Designing a nanobody against a PilZ domain protein

The surface covered by the nanobody is made mostly of β-strands, together with the target's amino-terminal segment and a few loops. It offers a mixture of hydrophobic side chains, histidines and charged groups. The target is a PilZ domain-containing protein from Gammaproteobacteria. All structures and binding effects described here come from computation, and none is a laboratory measurement.

Target sequence: MEHRFGRRHDVQLTTRIHLDQSRPLVAFTRNISRHGLNLPLTHPDLEPHRMVEVTISDPGEEHHWRTRALVIHSSERKGTGLVLAKDLPEDFYRDVTGFGRRLQG

Starting nanobody: EVQLVESGGGQVETGGSLRLSCQASGSEHNWPHHAWFRQRPGKEREFVATIAEFMYFGTYGSSVKGRFTISRDNAKSTVYLQMNSLKPEDTAVYYCYASITVTYSWGQGTQVTVSS

This is the structural model for those sequences.
Amino acid sequence: MEHRFGRRHDVQLTTRIHLDQSRPLVAFTRNISRHGLNLPLTHPDLEPHRMVEVTISDPGEEHHWRTRALVIHSSERKGTGLVLAKDLPEDFYRDVTGFGRRLQG
Amino acid sequence: EVQLVESGGGQVETGGSLRLSCQASGSEHNWPHHAWFRQRPGKEREFVATIAEFMYFGTYGSSVKGRFTISRDNAKSTVYLQMNSLKPEDTAVYYCYASITVTYSWGQGTQVTVSS
Repeated sequence: MEHRFGRRHDVQLTTRIHLDQSRPLVAFTRNISRHGLNLPLTHPDLEPHRMVEVTISDPGEEHHWRTRALVIHSSERKGTGLVLAKDLPEDFYRDVTGFGRRLQG
Repeated sequence: EVQLVESGGGQVETGGSLRLSCQASGSEHNWPHHAWFRQRPGKEREFVATIAEFMYFGTYGSSVKGRFTISRDNAKSTVYLQMNSLKPEDTAVYYCYASITVTYSWGQGTQVTVSS
């Protein structure tokens, strides 16, 4: 595990949470790390400790990363925190976090 | 900076038991969210167990429910994973995870090997 301690980056990516028979919940991430993300949403079916399937998309919506995630917490104040079963691809993660830094202005 | 240090891994025969410990060091000792994950080489990280700050009980992955128990001792800044009735399928590197706000930490991993 590289980078075992860290902080999440303020990067907005479209994320879809797939629940059973309903349409996916959609939100932009509040922040991300390579293994996790926070979404500014809550839902009765997003109970802490539940495993859900998610799709994370790059800003251009050209690439989609689908994986399972653990709901670590979910509350109105803190939003929903997720830990991914598979890390975001390294090149994808570098692009979206480095890309945000280049857009300062 | 907070480090998580796992211990208690090793080799055990099928049907045996092990207890893993995850101790937090540094300036933050009692993290609200802890989890255990495991991973075999070339496989996805698998959820094992999780416990939250105000919960008296954990939640478990289906493959370990009834056999594993997660607990916490806030006085020692330590989270435990009691693993009973171990099977060869439980062989993996086990990782402790903790988070608070935007900050997170993973342990280095501890190997558990269950022989036939």

Residues are numbered sequentially along each chain, without an antibody numbering scheme. The nanobody uses its framework as well as its three complementarity-determining regions (CDRs). Framework residues Phe37 and Phe47 rest on the target's Leu70 and its neighbours, while CDR3 runs alongside the target's amino-terminal segment. Each mutant is built on the best design so far, called the current lead, and compared with it.

The first mutant has asparagine in place of Thr103 in CDR3, which is predicted to be harmless. Threonine lies against the target's Phe5, whereas asparagine only grazes Gly6 and Arg7. That bit of packing seems to matter little, but nothing is gained, and the starting design remains the lead.

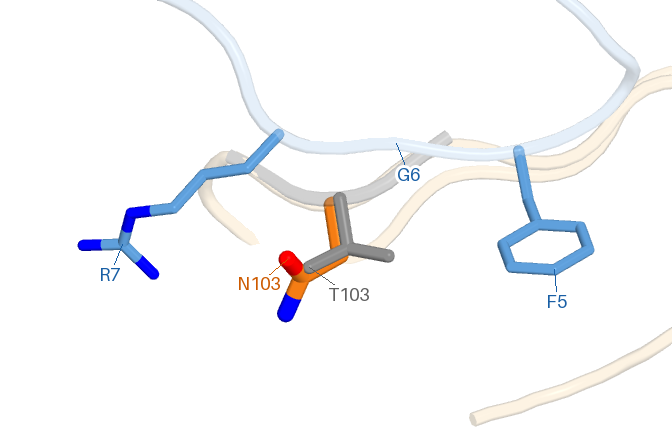
Asparagine in place of Thr103 near target Phe5, Gly6 and Arg7, with the old side chain gray, the new one orange and the target's residues blue. In every panel, a dashed line is a polar contact in that particular model; some don't hold up in repeat predictions, and the text doesn't count them.

The next mutant combines valine in place of Thr59 in CDR2 with aspartate in place of Ser105 in CDR3. It scores far below the current lead. Thr59 packs against and hydrogen-bonds to the target's His49, and Ser105 just brushes the target's Arg4 and Phe5. Valine removes a hydroxyl and aspartate adds a charge, but the mutant has no reliable modelled complex, and neither change can be singled out.

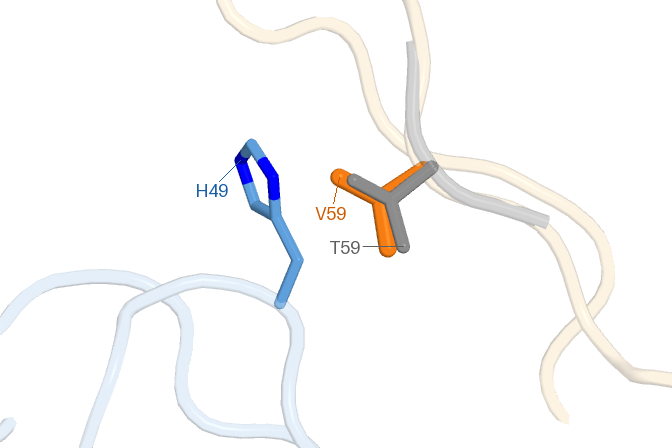
Valine in place of Thr59 beside target His49, overlaid on the earlier design's pose.

Phenylalanine in place of Ala35 in CDR1 is predicted to be very harmful. The alanine makes only slight contact with the target's Leu70, and the mutant cannot be placed on the target with confidence. A plausible reading is that a light contact need not mean there is room for a ring.

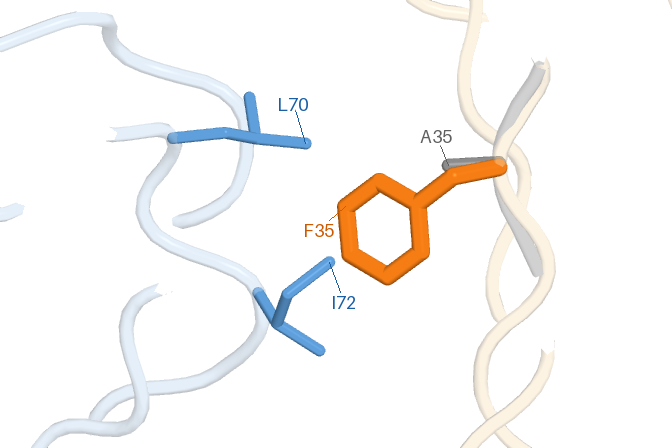
Phenylalanine in place of Ala35 near target Leu70 and Ile72, overlaid on the earlier design's pose.

With phenylalanine in place of Tyr104 in CDR3, the design scores far below the current lead. The tyrosine nestles among the target's Phe5, Gly6, Arg7, Arg8, Ser33 and His35, and its backbone hydrogen-bonds to that of Gly6. Removing just the hydroxyl leaves no dependable binding geometry. The hydroxyl may suit these polar surroundings, although the modelled contacts show no specific partner for it.

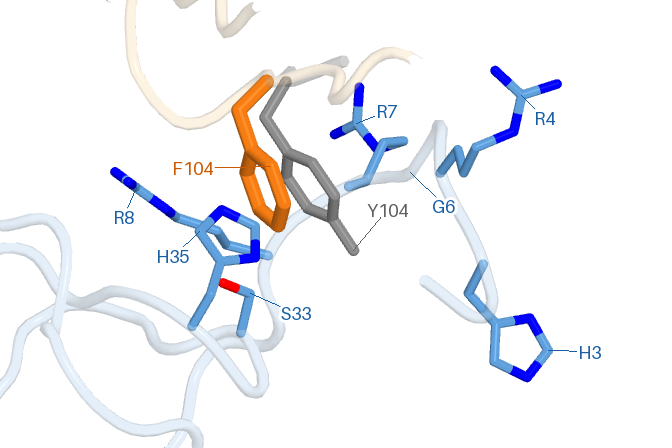
Phenylalanine in place of Tyr104 among target residues including Gly6, Arg8, Ser33 and His35, overlaid on the earlier design's pose.

Tryptophan in place of Thr50 in CDR2, together with isoleucine in place of Tyr97 in CDR3, is predicted to be severely harmful. Thr50 sits against the target's His49, and Tyr97 covers its His35, Ile72 and Val83. No convincing complex emerges. Tryptophan could crowd its site, or isoleucine could fail to fill the tyrosine's, and this mutant cannot separate the possibilities.

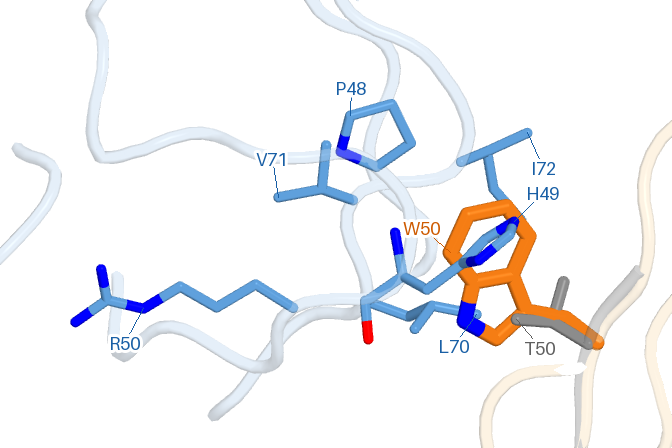
Tryptophan in place of Thr50 near target His49, Leu70 and Ile72, overlaid on the earlier design's pose.

Glutamate in place of Thr101 in CDR3 is predicted to be helpful. Threonine hardly reaches the target's Arg8. The longer, negatively charged glutamate forms a salt bridge with the target's Lys78, and its backbone hydrogen-bonds to Arg8. Nearby, the nanobody's Thr103 gains a hydrogen bond to the target's Arg7. Pairing an acid with this basic part of the surface probably explains the gain, and Glu101 is carried forward in the new lead.

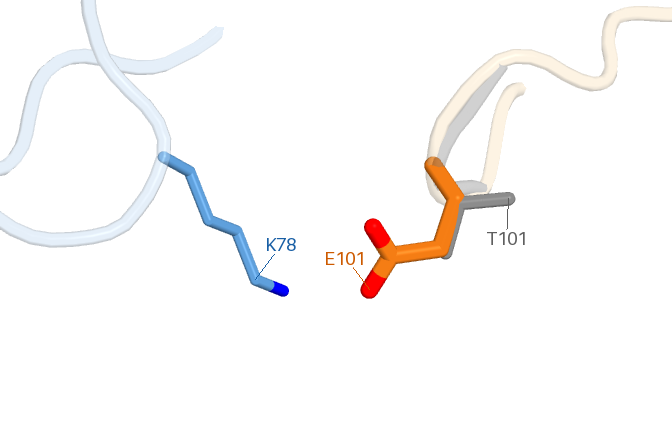
Glutamate in place of Thr101, with target Lys78.

On this background, asparagine in place of Thr103 scores level with the current lead. Threonine now has both its packing on the target's Phe5 and its hydrogen bond to Arg7, and asparagine exchanges these for glancing contact with Gly6 and Arg7. A hydrogen bond visible in a model can evidently be dispensable. The lead is unchanged.

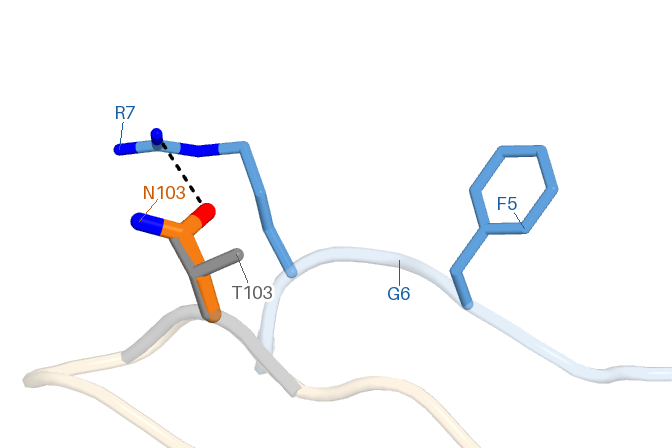
Asparagine in place of Thr103, beside target Phe5, Gly6 and Arg7.

Asparagine in place of Tyr104 is predicted to be very harmful. The amide is polar, but probably too small to replace a ring that spans from the target's amino-terminal segment to Ser33 and His35, and the mutant finds no trustworthy fit. Taken with the phenylalanine result, this suggests that neither polarity nor a ring is sufficient alone.

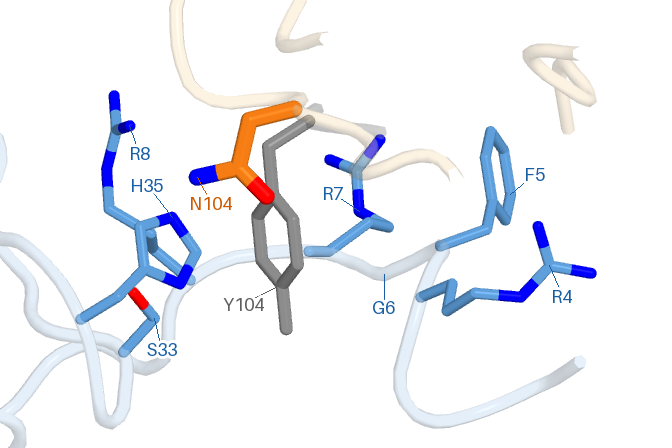
Asparagine in place of Tyr104 among target residues including Gly6, Arg8, Ser33 and His35, overlaid on the earlier design's pose.

A mutant with isoleucine in place of Val102 in CDR3 and aspartate in place of Ser105 scores below the current lead. Isoleucine keeps valine's packing on the target's Arg7 and its backbone hydrogen bond with Arg8. Aspartate presses on the target's Phe5, which serine only brushed. Meanwhile, the nanobody's Tyr104 loses contact with Phe5, and Thr103 loses its bond to Arg7. The loop may have shifted unfavorably, though either substitution could be responsible.

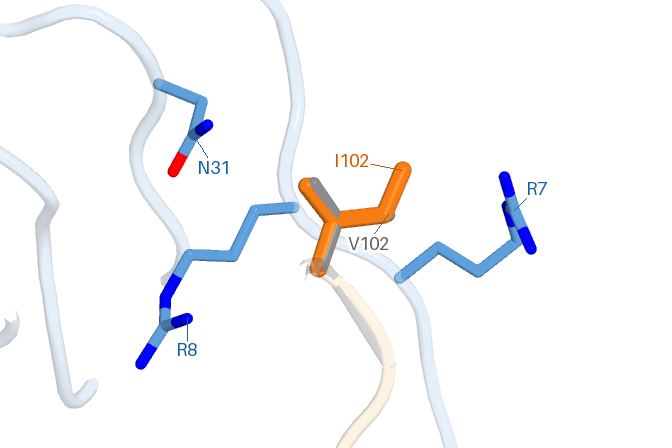
Isoleucine in place of Val102, with target Arg7, Arg8 and Asn31.

Glutamate in place of Ser99 in CDR3 scores above the current lead. Serine is scarcely in contact with the target's Ile72. Glutamate lays its side chain against that residue, forms a salt bridge with the target's Arg8 and hydrogen-bonds to His73. It appears to suit a mixed site, offering methylene groups to the hydrophobic part and a carboxylate to the polar part. The lead now carries both Glu99 and Glu101.

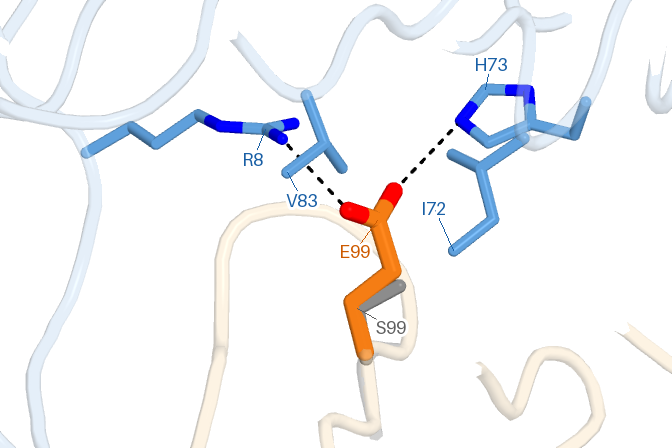
Glutamate in place of Ser99, with target Arg8, Ile72, His73 and Val83.

Lysine in place of Tyr104 is predicted to be strongly harmful. The tyrosine's broad packing gives way to a model too uncertain to interpret. Lysine has length, but lacks the flat ring and hydroxyl, and its positive charge would probably be unwelcome near the target's Arg7 and Arg8.

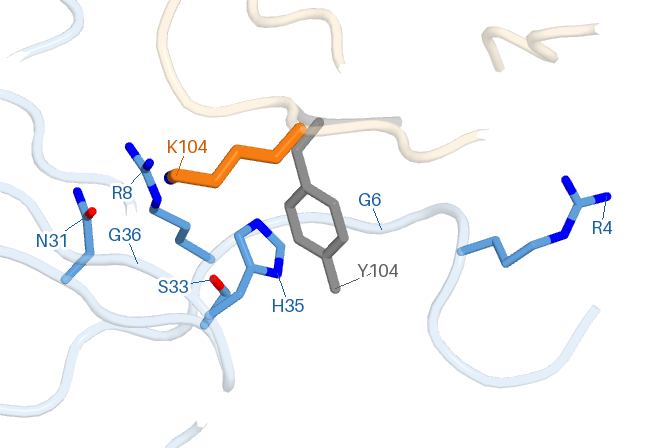
Lysine in place of Tyr104 among target residues including Arg4, Arg8, Ser33 and His35, overlaid on the earlier design's pose.

With valine in place of Tyr97, the design scores far below the current lead. Here the tyrosine packs against the target's His35, Ile72 and Val83 and also hydrogen-bonds to His35. The mutant yields no reliable arrangement, perhaps because a short, branched side chain cannot cover the same patch.

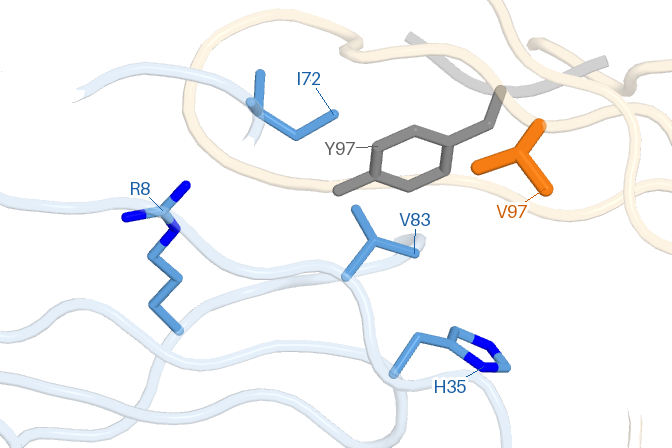
Valine in place of Tyr97, with target Arg8, His35, Ile72 and Val83.

Alanine in place of Thr59, combined with asparagine in place of Thr103, is predicted to be helpful. Alanine stays against the target's His49 but gives up threonine's hydrogen bond. At position 103, old and new side chains alike only skim the target's Gly6 and Arg7 in these models. Asparagine was neutral in earlier leads, which hints at a role for alanine, but alanine is never tested alone and the contacts do not explain the gain. Both substitutions enter the lead.

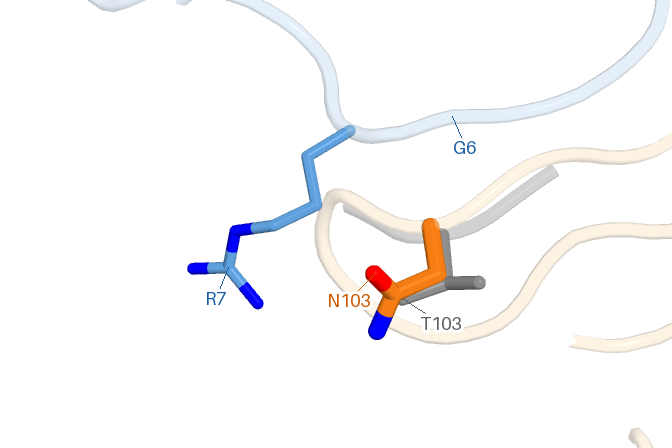
Asparagine in place of Thr103, with target Gly6 and Arg7.

Isoleucine in place of Tyr97, this time by itself, is predicted to be very harmful. In the current lead the tyrosine rests on the target's Ile72 and Val83 without the hydrogen bond to His35, yet replacing it still leaves no credible complex. As with valine, the likely shortcoming is the size and shape of the side chain, since being hydrophobic is not enough.

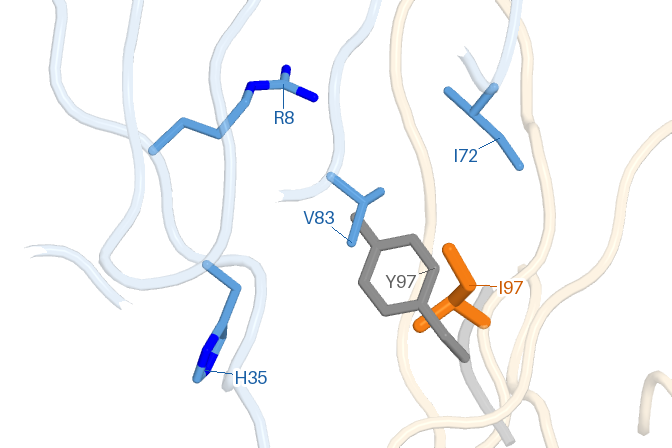
Isoleucine in place of Tyr97, with target Arg8, His35, Ile72 and Val83.

Valine in place of Glu101, paired with arginine in place of Ser105, scores far below the current lead. Valine loses the salt bridge to the target's Lys78 and only grazes Arg8, while arginine packs on the target's Phe5, which serine hardly met. Removing an acid and adding a base both plausibly work against this arginine-rich surface, but their shares of the loss are unknown.

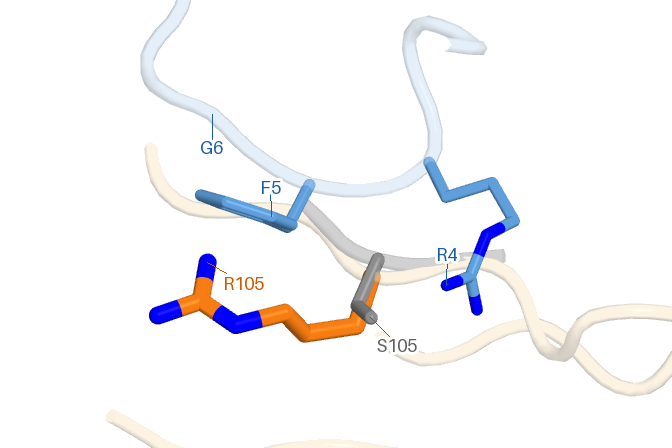
Arginine in place of Ser105, with target Arg4, Phe5 and Gly6.

Aspartate in place of Glu99 is predicted to be harmful. It keeps the salt bridge with the target's Arg8 but loses the packing on Ile72 and the hydrogen bond to His73. Elsewhere, the nanobody's Tyr97 gains a hydrogen bond to Arg8, and Glu101 switches from the target's Lys78 to Arg77. Since the charge is unchanged, glutamate's extra reach seems to matter, and glutamate stays.

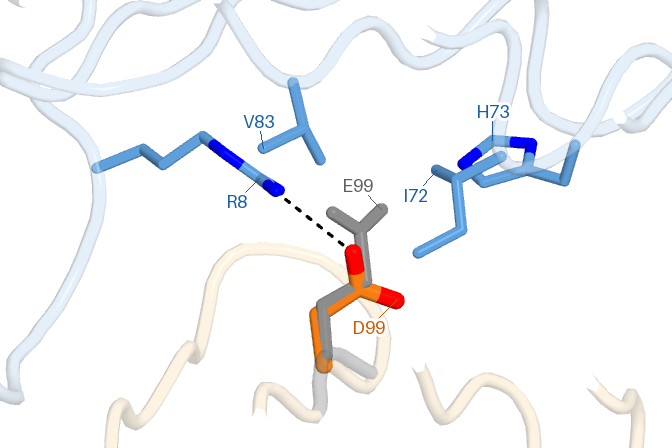
Aspartate in place of Glu99, with target Arg8, Ile72, His73 and Val83.

The best design overall therefore carries Ala59, Glu99, Glu101 and Asn103. It scores far above the starting nanobody, and its interface is predicted with confidence.

Final nanobody: EVQLVESGGGQVETGGSLRLSCQASGSEHNWPHHAWFRQRPGKEREFVATIAEFMYFGAYGSSVKGRFTISRDNAKSTVYLQMNSLKPEDTAVYYCYAEIEVNYSWGQGTQVTVSS

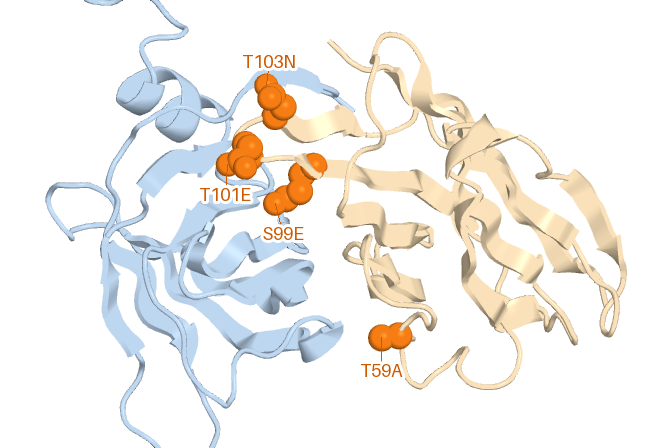
The whole final complex, with the target pale blue, the nanobody pale orange and the side chains that differ from the start as orange spheres.

The predictions favor a binder that keeps Tyr97 over the target's Ile72 and Val83, and Tyr104 between the target's amino-terminal segment and His35. They also favor glutamate at binder position 99, long enough to reach the target's Arg8, Ile72 and His73 together, and glutamate at 101, facing Lys78. Binder position 103 accepts threonine or asparagine, and alanine serves at 59 in combination with that asparagine.

Other modelled contacts are never varied, so their importance is untested. The binder's Phe37 and Phe47 cover the target's Leu70, its His33 lies on Ile72 and His73, its Glu44 and Arg45 pair with Lys86 and Asp87, and its Trp106 bonds to Arg4 and His35.

The predictions argue against aliphatic replacements for Tyr97, any tested replacement for Tyr104, a bulky ring at binder position 35 and a shorter acid at 99. Charged residues at binder position 105 also deserve caution, although they appear only alongside other substitutions.